The target is the guanylate cyclase domain of receptor-type adenylate cyclase GRESAG 4.1 from Trypanosoma brucei brucei.

Target sequence: TLIFTDIESSTALWAAHPDLMPDAVAAHHRMVRSLIGRYKCYEVKTVGDSFMIASKSPFAAVQLAQELQLCFLHHDWGTNALDDSYREFEEQRAEGECEYTPPTAHMDPEVYSRLWNGLRVRVGIHTGLCDIIRHDEVTKGYDYYGRTPNMAARTE

Starting minibinder sequence: MSEEYKRIRKLAIELGPEEGYYINQRHDIVLDAKKRIIFVEGRKLELSELGTLFFARFIEELNQ

Backbone model:
């Protein structure tokens, strides 16, 4: 089973926060590698902020994916700037695209803090028996479609 | 396979997302979103709120 990860809006974040991103990305890599070791997965390849990880089973991949998201949610990034930028990116896009609704920028702060903190990591899971192509849109589902959460796994 | 898994799997087939159940039978993945538990190949994993939302969407994408 293969797991693919990357940092959402990495290029835009680097442009906005060149002083913050080296430490943030370093923390990202430490946390991903710590979890790879803890759950006995294997780092196959890493290019920039993207990881390709092998796991023994689909259960292990699901377990790693959840633990990764929780680790980032609970990490002290030392700043609100990353979250501020993600929300600002959404607002800027909404000003240019009439059909786009910001998934997190207008979220109740209490709800936001339960779901988002710092760098956002997209996760894709490929089982090896068929291709599973997914991406992370948790916030769209949570806010506004009731019982259909907008979470996704991503490949490539 | 536990009796809990068998019961929840049956409910997920019969009911669906409106009742908080998500299933992909090909990959043997069953989520009970109200209880925040997922079964992957019959193995139980408890989920956080974030994890539940993540995997509900994941299963829906998988079903398309």
């Amino acid at each position: 089973t293969l797991i693919f990860t990357d940092i959402e809006s990495s290029t835009a974040l680097w442009a906005a926060h060149p002083d913050l991103m080296p430490d943030a990305v370093a923390a990202h890599h430490r946390m991903v590698r710590s979890l790879i070791g803890r759950y006995k997965c294997y780092e196959v390849k890493t290019v920039g902020d993207s990881f390709m990880i092998a796991s023994k089973s689909p259960f292990a991949a699901v377990q790693l994916a959840q633990e990764l998201q929780l680790c980032f949610l609970h990490h002290d990034w030392g700043t609100n700037a990353l979250d501020d930028s993600y929300r600002e990116f959404e607002e800027q896009r909404a000003e240019g695209e009439c059909e786009y609704t910001p998934p997190t920028a207008h979220m109740d702060p209490e709800v936001y803090s339960r779901l988002w903190n710092g760098l956002r990591v997209r996760v894709g899971i490929h089982t090896g028996l068929c291709d599973i192509i997914r991406h992370d849109e948790v916030t769209k589902g949570y806010d506004y479609y009731g019982r259909t959460p907008n979470m996704a796994a991503r490949t490539e | 396979m536990s009796e809990e898994y068998k019961r929840i799997r049956k409910l997920a087939i019969e009911l669906g997302p409106e009742e908080g159940y998500y299933i992909n039978q090909r990959h043997d993945i069953v989520l009970d979103a109200k209880k925040r538990i997922i079964f992957v190949e019959g193995r139980k994993l408890e989920l956080s709120e974030l994890g539940t939302l993540f995997f509900a969407r994941f299963i829906e994408e998988l079903n398309q």

All structures and effects on binding here are a computer model's estimates, not measurements.

## Design 1

Is the effect of the binder substitutions Gly51His, Phe54Trp and Glu61Tyr on affinity positive, negative, or null?

Result: Strongly negative in prediction, so the starting binder remains the parent sequence, on which the next design is built. In the parent, binder Phe54 rests against target Met151, while Gly51 and Glu61 graze target Gln66 and Ile133, respectively. The variant cannot be placed reliably. Larger side chains may crowd this face of the binder's second helix, but none can be blamed individually.

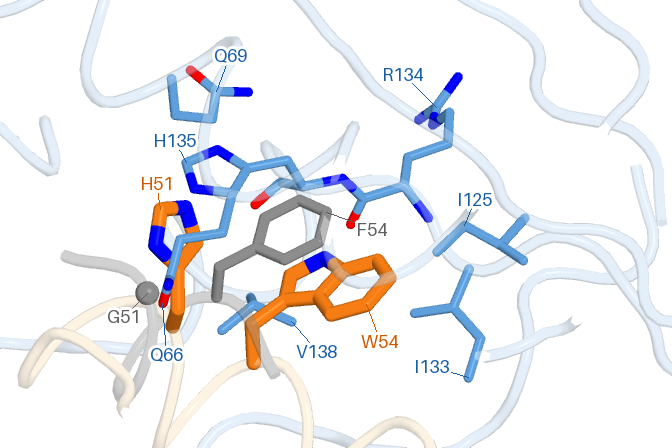
Phe54Trp and Gly51His, with old side chains gray, new ones orange, and target residues including Gln66, Gln69 and Ile125 blue. In every panel, a dashed line is a polar contact in that particular model; the text counts only contacts that most of the models share.

## Design 2

For binding to the target, is the Leu50Arg variant an upgrade or a downgrade?

Result: A predicted upgrade, and it becomes the parent sequence. Leu50, early in the binder's second helix, packs against target Gln69 and Leu115. Arginine keeps both contacts, reaches target Trp116, and hydrogen-bonds to Gln69 and the Leu115 backbone. Its long stem and polar tip seem to suit this partly greasy, partly polar patch. The binder shifts, bringing its Phe54 onto target Val123 but losing the backbone hydrogen bond from its Ser48 to target Gln66.

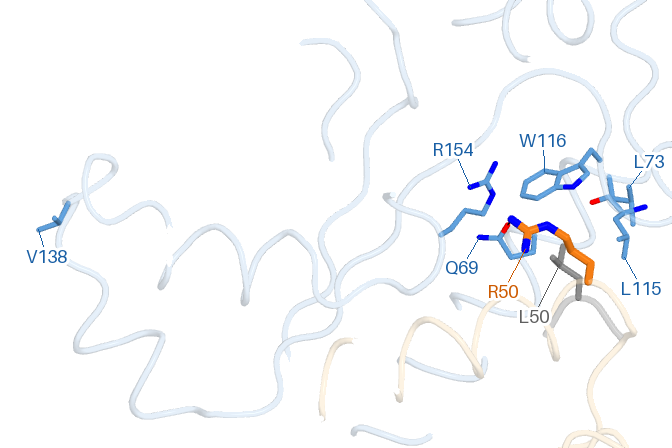
Leu50Arg with target Gln69, Leu73, Leu115 and Trp116.

## Design 3

Statement: Val40Tyr, Lys44Met and Ser48Arg would impair recognition of the target. True?

Result: True, predicted recognition is severely impaired, and the parent stays. Binder Val40, on the third strand, nestles against target Pro58, Phe59 and Val62. Binder Lys44 skims target Phe59, and loop residue Ser48 meets target Leu70. No trustworthy complex emerges for the variant. Tyrosine may be too large for the valine's site, though its effect is not isolated.

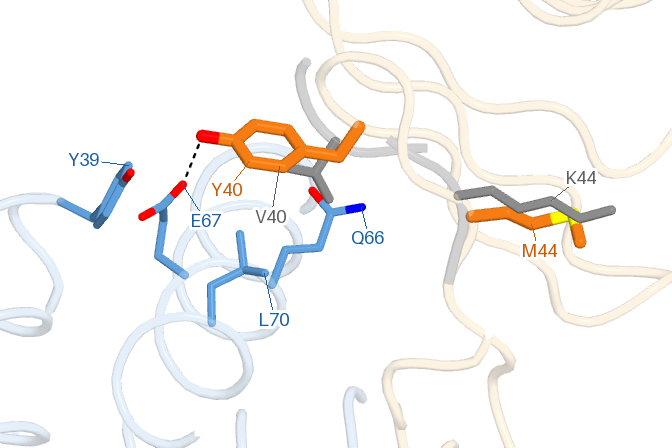
Val40Tyr and Lys44Met, with the old binder overlaid on the new pose, beside target Tyr39, Gln66, Glu67 and Leu70.

## Design 4

Does the Gln25Glu, Val30Ile variant retain less affinity for the target than the parent sequence?

Result: Yes, it is predicted to retain less and is dropped. Neither binder position, in a loop and the second strand respectively, contacts the target steadily before or after, so any effect is presumably indirect. The binder moves: its His27 hydrogen-bonds to the backbone of target Gly128 and Leu129, while its Arg50, Phe54 and Phe58 lose their packing against target Gln69, Val123 and Ile125.

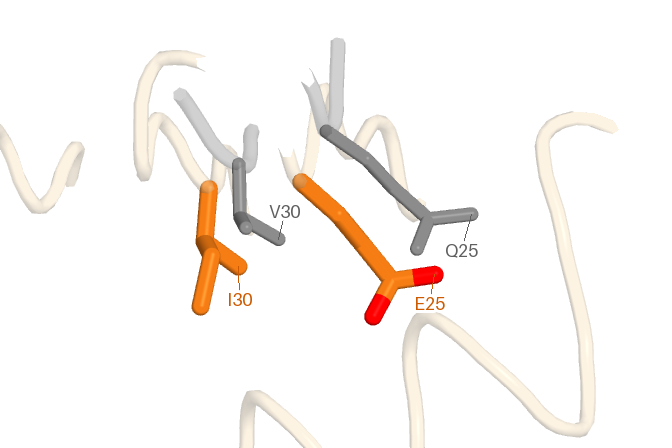
Gln25Glu and Val30Ile, with no target residue near enough to draw.

## Design 5

Is the effect of Arg43Glu and Glu61Arg on affinity positive, negative, or null?

Result: Positive in the model, and both substitutions join the parent sequence. Binder residue 43, on the fourth strand, lies against target Phe59 with either charge. Binder Glu61 has no steady partner, whereas arginine hydrogen-bonds to the backbone of target Arg154. That bond plausibly helps, but the binder also repositions, so that its Arg50 bonds to the backbone of target Glu156 and its Phe54 meets target Thr155.

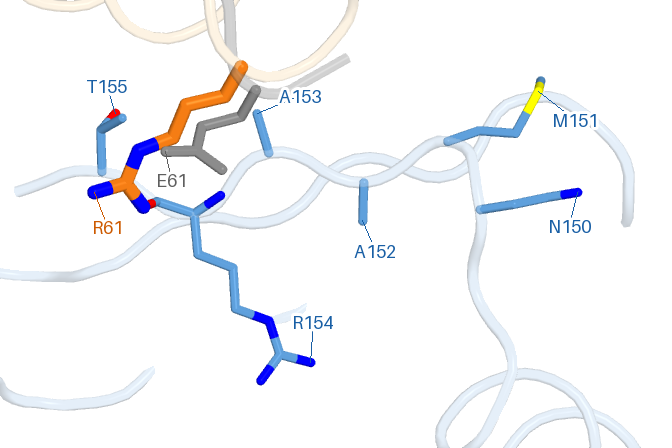
Glu61Arg beside the target stretch from Asn150 to Thr155.

## Design 6

For binding to the target, is the Met1Leu, Ala56Ser, Arg57Glu variant an upgrade or a downgrade?

Result: A computed upgrade, and all three are carried forward. Binder positions 1 and 56 have no steady target contact in either form. In the second helix, Arg57 only brushes target Trp116 and Thr155, while glutamate settles against Thr155. Binder Ser48 regains its bond to target Gln66, and binder Arg50 and Phe55 add packing against target Leu73 and Ala65. The helix may sit more snugly, though no single substitution can be credited.

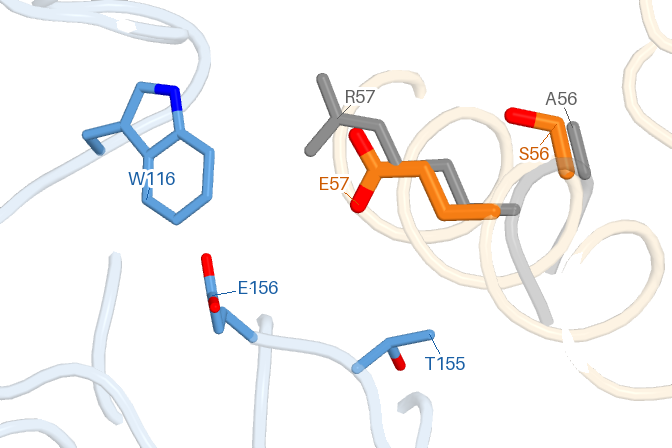
Arg57Glu and Ala56Ser with target Trp116, Thr155 and Glu156.

## Design 7

Statement: Arg26Glu, His27Lys and Glu43Arg would impair recognition of the target. True?

Result: True, modelled recognition suffers greatly, and the parent is kept. Local contacts do not explain it: binder residue 26 still has no steady partner, 27 still hydrogen-bonds to target Thr127, and 43 still touches target Phe59. The binder does shift, bringing its Phe54 and Phe55 against target Tyr145 and taking its Arg50 off target Leu73.

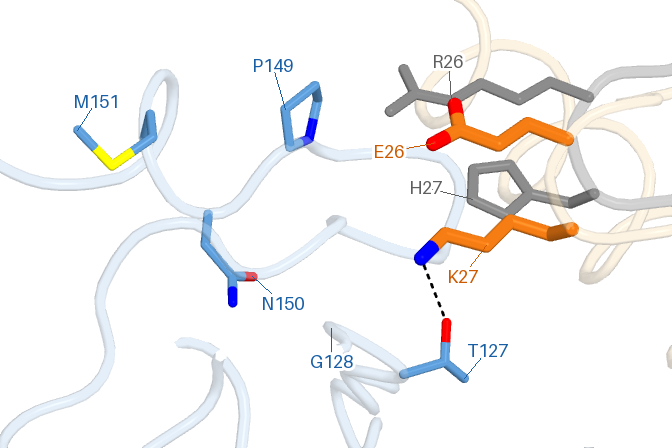
His27Lys and Arg26Glu with target Thr127, Gly128 and Pro149 to Met151.

## Design 8

Does the Arg61Glu variant retain less affinity for the target than the parent sequence?

Result: Yes, slightly less by prediction, so the binder keeps Arg61. Arginine packs against target Arg154 and hydrogen-bonds to its backbone. In a shifted pose, Glu61 instead makes packing and a backbone hydrogen bond with target Arg134, while binder Arg26 and Arg50 form salt bridges with target Asp131 and Asp136. Glutamate's side chain cannot donate a hydrogen bond as arginine's does, but the new contacts may partly compensate.

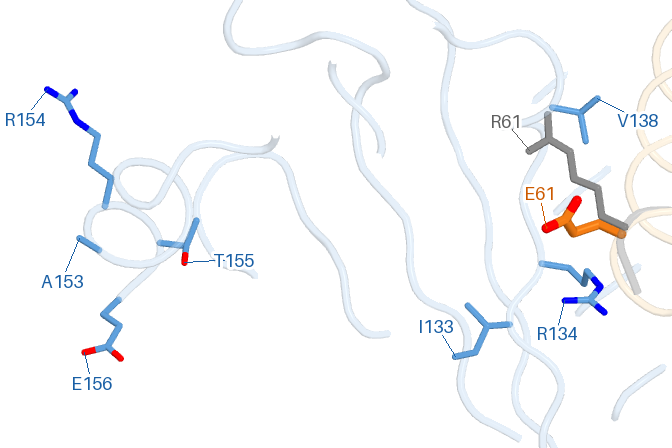
Arg61Glu with target Ile133, Arg134 and Ala153 to Glu156.

## Design 9

Is the effect of His27Phe, Glu43Arg and Leu53Val on affinity positive, negative, or null?

Result: About null as computed, and the parent stands. Binder residue 27 trades its hydrogen bond to target Thr127 for packing, residue 43 stays against target Phe59, and the shorter Val53 nearly loses leucine's contact with target Leu115. Gains elsewhere, including a hydrogen bond from binder Gln64 to target Arg154, may offset these losses.

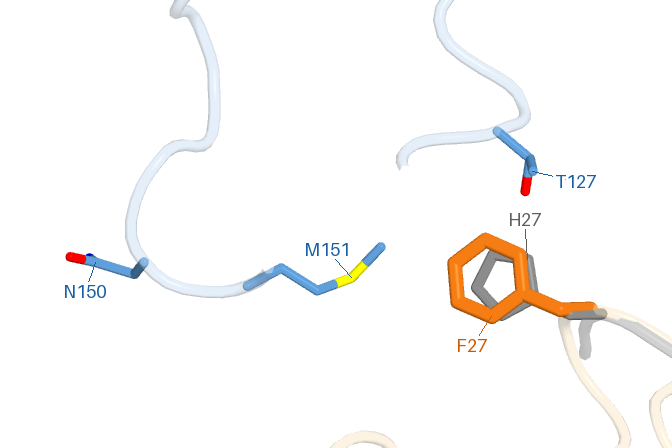
His27Phe with target Thr127, Asn150 and Met151.

## Design 10

For binding to the target, is the Phe58Leu variant an upgrade or a downgrade?

Result: A slight predicted downgrade, which is not kept. Phe58, in the binder's second helix, covers target Ile125 and Ala153. Leucine holds on to Ile125 but exchanges Ala153 for target Tyr142. A smaller hydrophobic side chain appears workable, though the ring probably fills the site better.

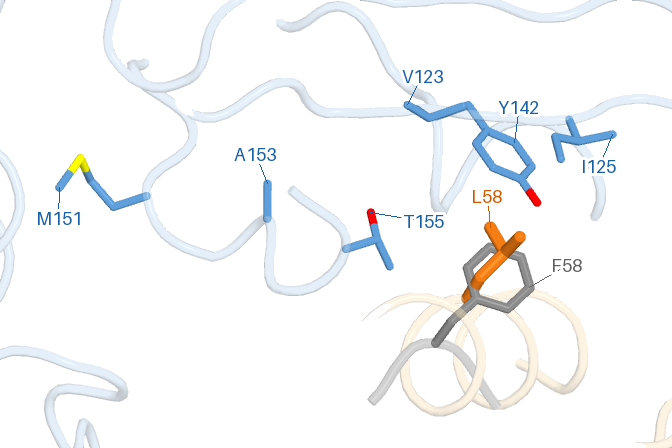
Phe58Leu with target Val123, Ile125, Tyr142 and Ala153.

## Design 11

Statement: Glu43Gln would impair recognition of the target. True?

Result: Not true; recognition is expected to stay about steady, and the parent is unchanged. Both side chains lean on target Phe59, suggesting that this contact needs no negative charge. Elsewhere, binder His27 and Glu57 gain hydrogen bonds to target Asn150 and Thr155, while binder Phe55 leaves target Ala65.

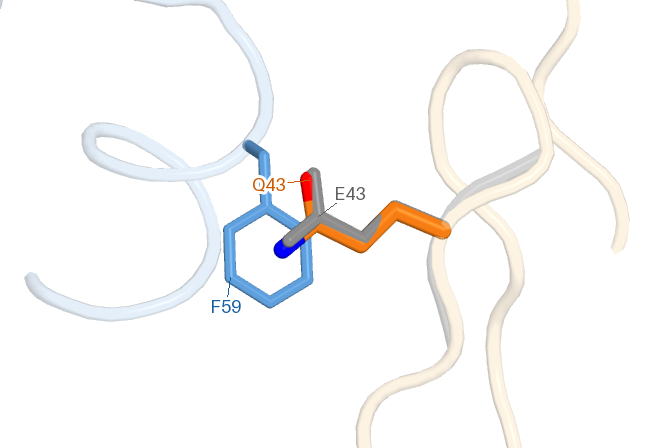
Glu43Gln with target Phe59.

## Design 12

Does the Ile38Tyr, Leu45Tyr, Glu46Arg variant retain less affinity for the target than the parent sequence?

Result: Yes, far less in the model, and it is discarded. On the binder's strands, Ile38 meets target Val62, Leu45 fits against target Phe59, Val62 and Gln63, and Glu46 makes a backbone hydrogen bond with target Gln66. The variant finds no dependable placement. Bulky tyrosines may pry the strands off this target helix, though the charge reversal could also contribute.

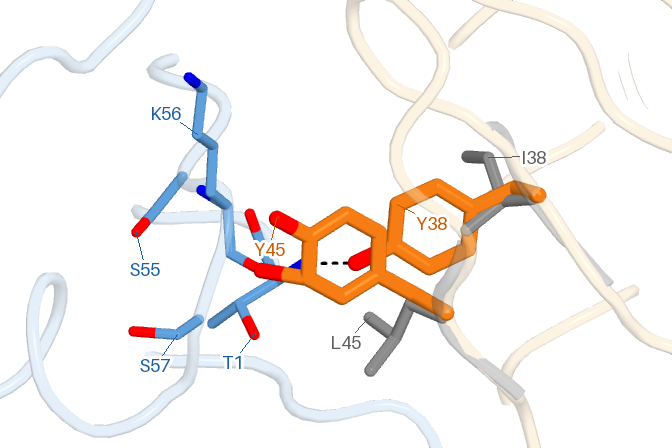
Leu45Tyr and Ile38Tyr, with the old binder overlaid on the new pose, beside target Thr1, Ser55, Lys56 and Ser57.

## Design 13

Is the effect of Glu49Ile and Phe54Leu on affinity positive, negative, or null?

Result: The predicted effect is sharply negative, and neither is adopted. Binder Glu49 forms a salt bridge with target Arg114 and touches target Leu115, while binder Phe54 lies among target Gln69, Val123 and Thr155. With both replaced, the binder's position becomes uncertain. Losing the charge pair, the large ring or both could account for this.

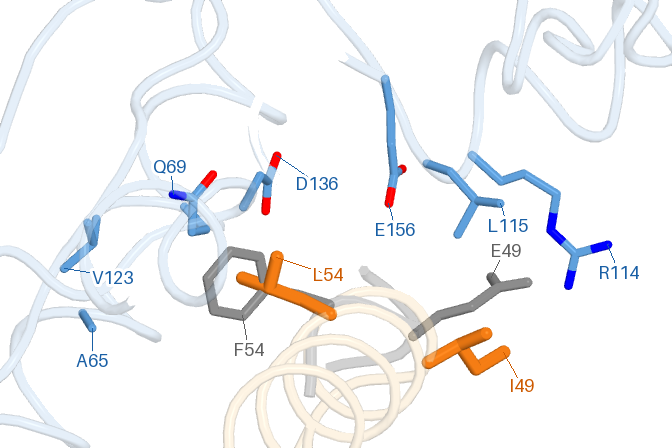
Phe54Leu and Glu49Ile with target Gln69, Arg114, Leu115 and Val123.

## Design 14

For binding to the target, is the Val40Met variant an upgrade or a downgrade?

Result: A large downgrade in predicted binding, so the binder keeps Val40. Valine fits against target Pro58, Phe59 and Val62, and methionine alone is enough to leave no credible bound arrangement. Together with the tyrosine in design 3, this suggests a tight site suited to a short, branched side chain, a shape that also favors strands.

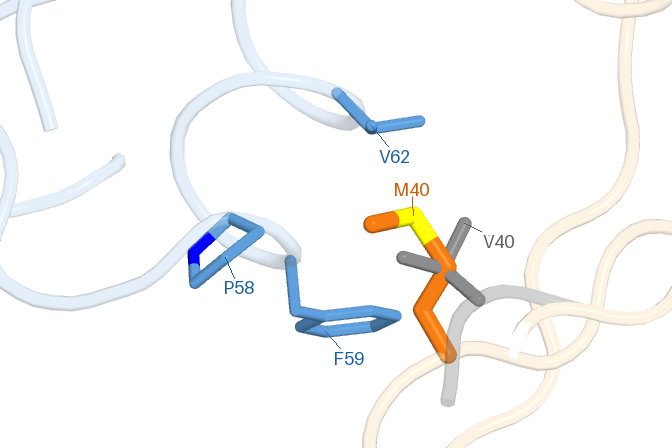
Val40Met with target Pro58, Phe59 and Val62.

## Design 15

Statement: Glu43Arg and Leu53Val would impair recognition of the target. True?

Result: True, computed recognition is heavily impaired, and the parent remains. Binder Glu43 and Leu53 contact target Phe59 and Leu115, respectively, but the variant has no well-defined pose. Weaker packing at position 53 may matter. Yet design 9 tolerates the same pair when His27Phe is added, so the cost depends on context in a way the contacts do not explain.

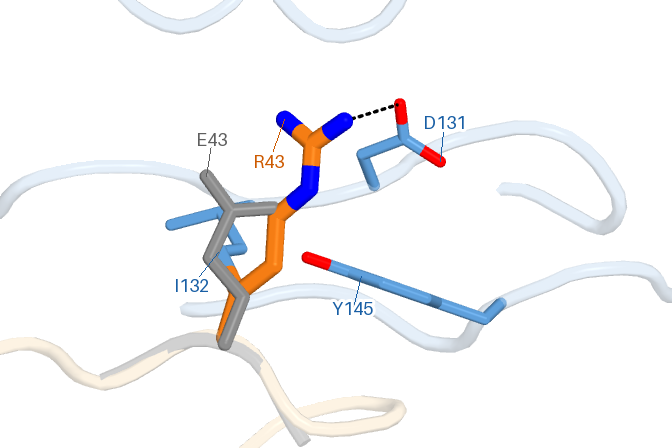
Glu43Arg, with the old binder overlaid on the new pose, beside target Asp131, Ile132 and Tyr145.

## Design 16

Does the Phe54Tyr, Leu62His variant retain less affinity for the target than the parent sequence?

Result: Yes, it is expected to retain much less and is set aside. Binder Phe54 packs against target Gln69, Val123 and Thr155. Tyrosine packs only against Thr155, hydrogen-bonding to it and to the Val123 backbone. Binder Leu62 hardly reaches target Met151 and Ala153, whereas histidine contacts target Leu129, Cys130 and Ala153 and bonds to target Tyr144. The binder shifts, its Arg50 leaving target Leu73 and its Phe55 leaving target Ala65 and Gln66. The new hydrogen bonds apparently fail to repay the lost packing.

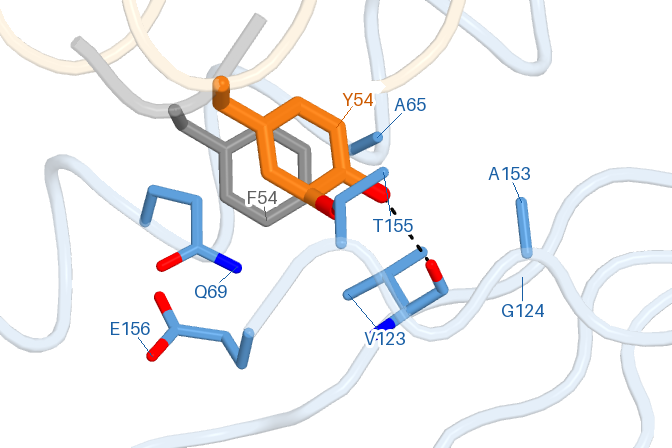
Phe54Tyr with target Ala65, Gln69, Val123 and Thr155.

## Design 17

Is the effect of Glu43Arg and Glu57Arg on affinity positive, negative, or null?

Result: Essentially null in prediction, leaving the parent in place. Binder residue 43 again stays against target Phe59. Binder residue 57 gives up target Thr155 for glancing contact with target Pro103, Trp116 and Tyr145. A new hydrogen bond from binder His27 to the backbone of target Ala152 may help balance the one lost between binder Ser48 and target Gln66.

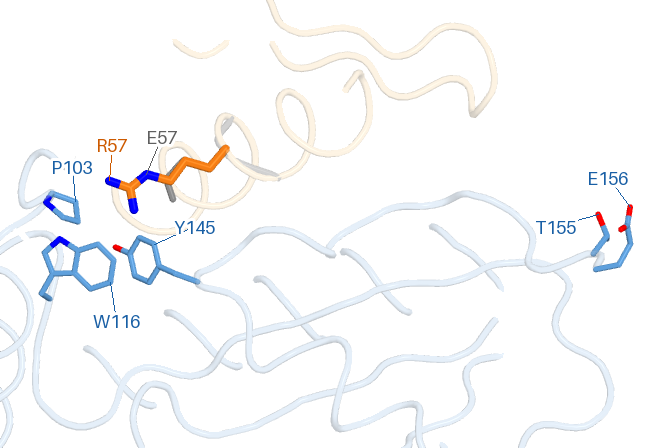
Glu57Arg with target Pro103, Trp116, Tyr145 and Thr155.

## Design 18

For binding to the target, is the Leu62Tyr variant an upgrade or a downgrade?

Result: A steep downgrade as modelled, so leucine stays. Near the binder's end, Leu62 only skims target Met151 and Ala153. In the shifted complex, binder Tyr62 and Phe58 both lie against target Tyr145, and binder Glu57 forms a salt bridge with target Arg147. As may also happen in design 16, a polar ring here seems to draw the helix into a less favorable position.

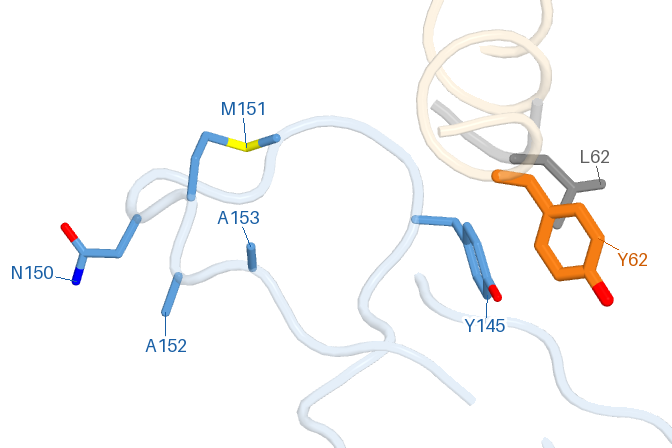
Leu62Tyr with target Tyr145 and Asn150 to Ala153.

## Design 19

Statement: Glu57Arg alone would impair recognition of the target. True?

Result: Not true; predicted recognition stays roughly level, and the parent is retained. Binder Glu57 rests on target Thr155, while arginine, in an altered pose, meets target Tyr144 and Pro149 near the like-charged Arg147. A new salt bridge from binder Arg26 to target Asp131 may offset that repulsion. Glutamate at position 57 thus appears dispensable.

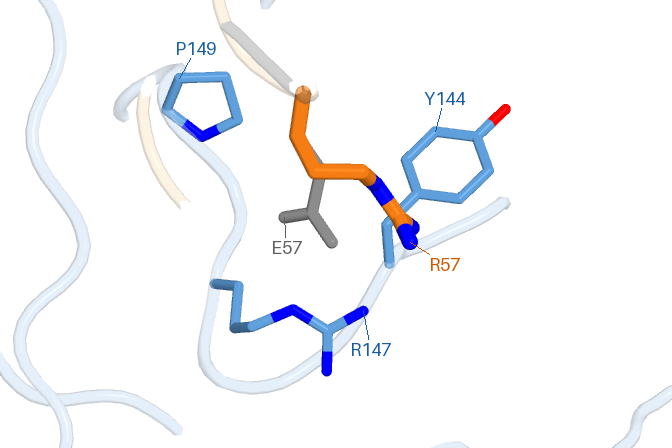
Glu57Arg, with the old binder overlaid on the new pose, beside target Tyr144, Arg147 and Pro149.

## What does this target want from a binder?

The best design overall is design 6, which carries Met1Leu, Arg43Glu, Leu50Arg, Ala56Ser, Arg57Glu and Glu61Arg. It is predicted to bind far better than the start, with a confidently modelled interface.

Final sequence: LSEEYKRIRKLAIELGPEEGYYINQRHDIVLDAKKRIIFVEGEKLELSERGTLFFSEFIERLNQ

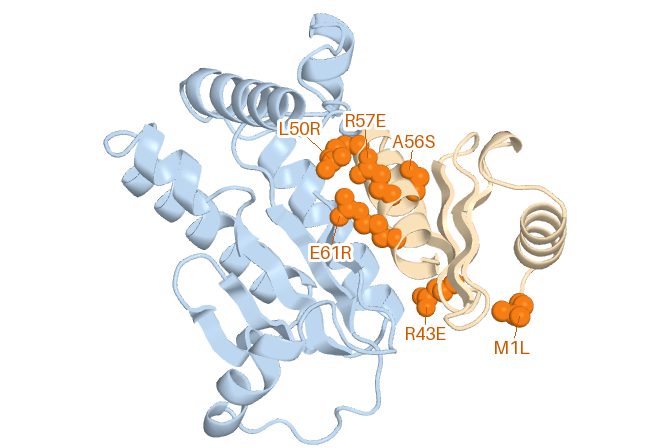
The final complex, with the target pale blue, the binder pale orange and side chains that differ from the start as orange spheres.

On the binder's strands, the predictions favor compact aliphatic side chains against target Pro58, Phe59 and Val62. Binder Val40 is the clearest case, while Ile38 and Leu45 are tested only in combination.

On the second helix, they favor Arg50, which combines packing and hydrogen bonds around target Gln69 and Leu115. They more mildly prefer binder Arg61 at the backbone of target Arg154, and binder Phe58 over target Ile125 and Ala153. Combined substitutions also suggest keeping binder Phe54 against target Val123, Glu49 paired with target Arg114 and, depending on context, Leu53 against target Leu115.

Binder positions 43 and 57 can accept either charge. The predictions argue against longer side chains at 40, polar rings at 62, and new hydrogen bonds that come at the expense of existing packing.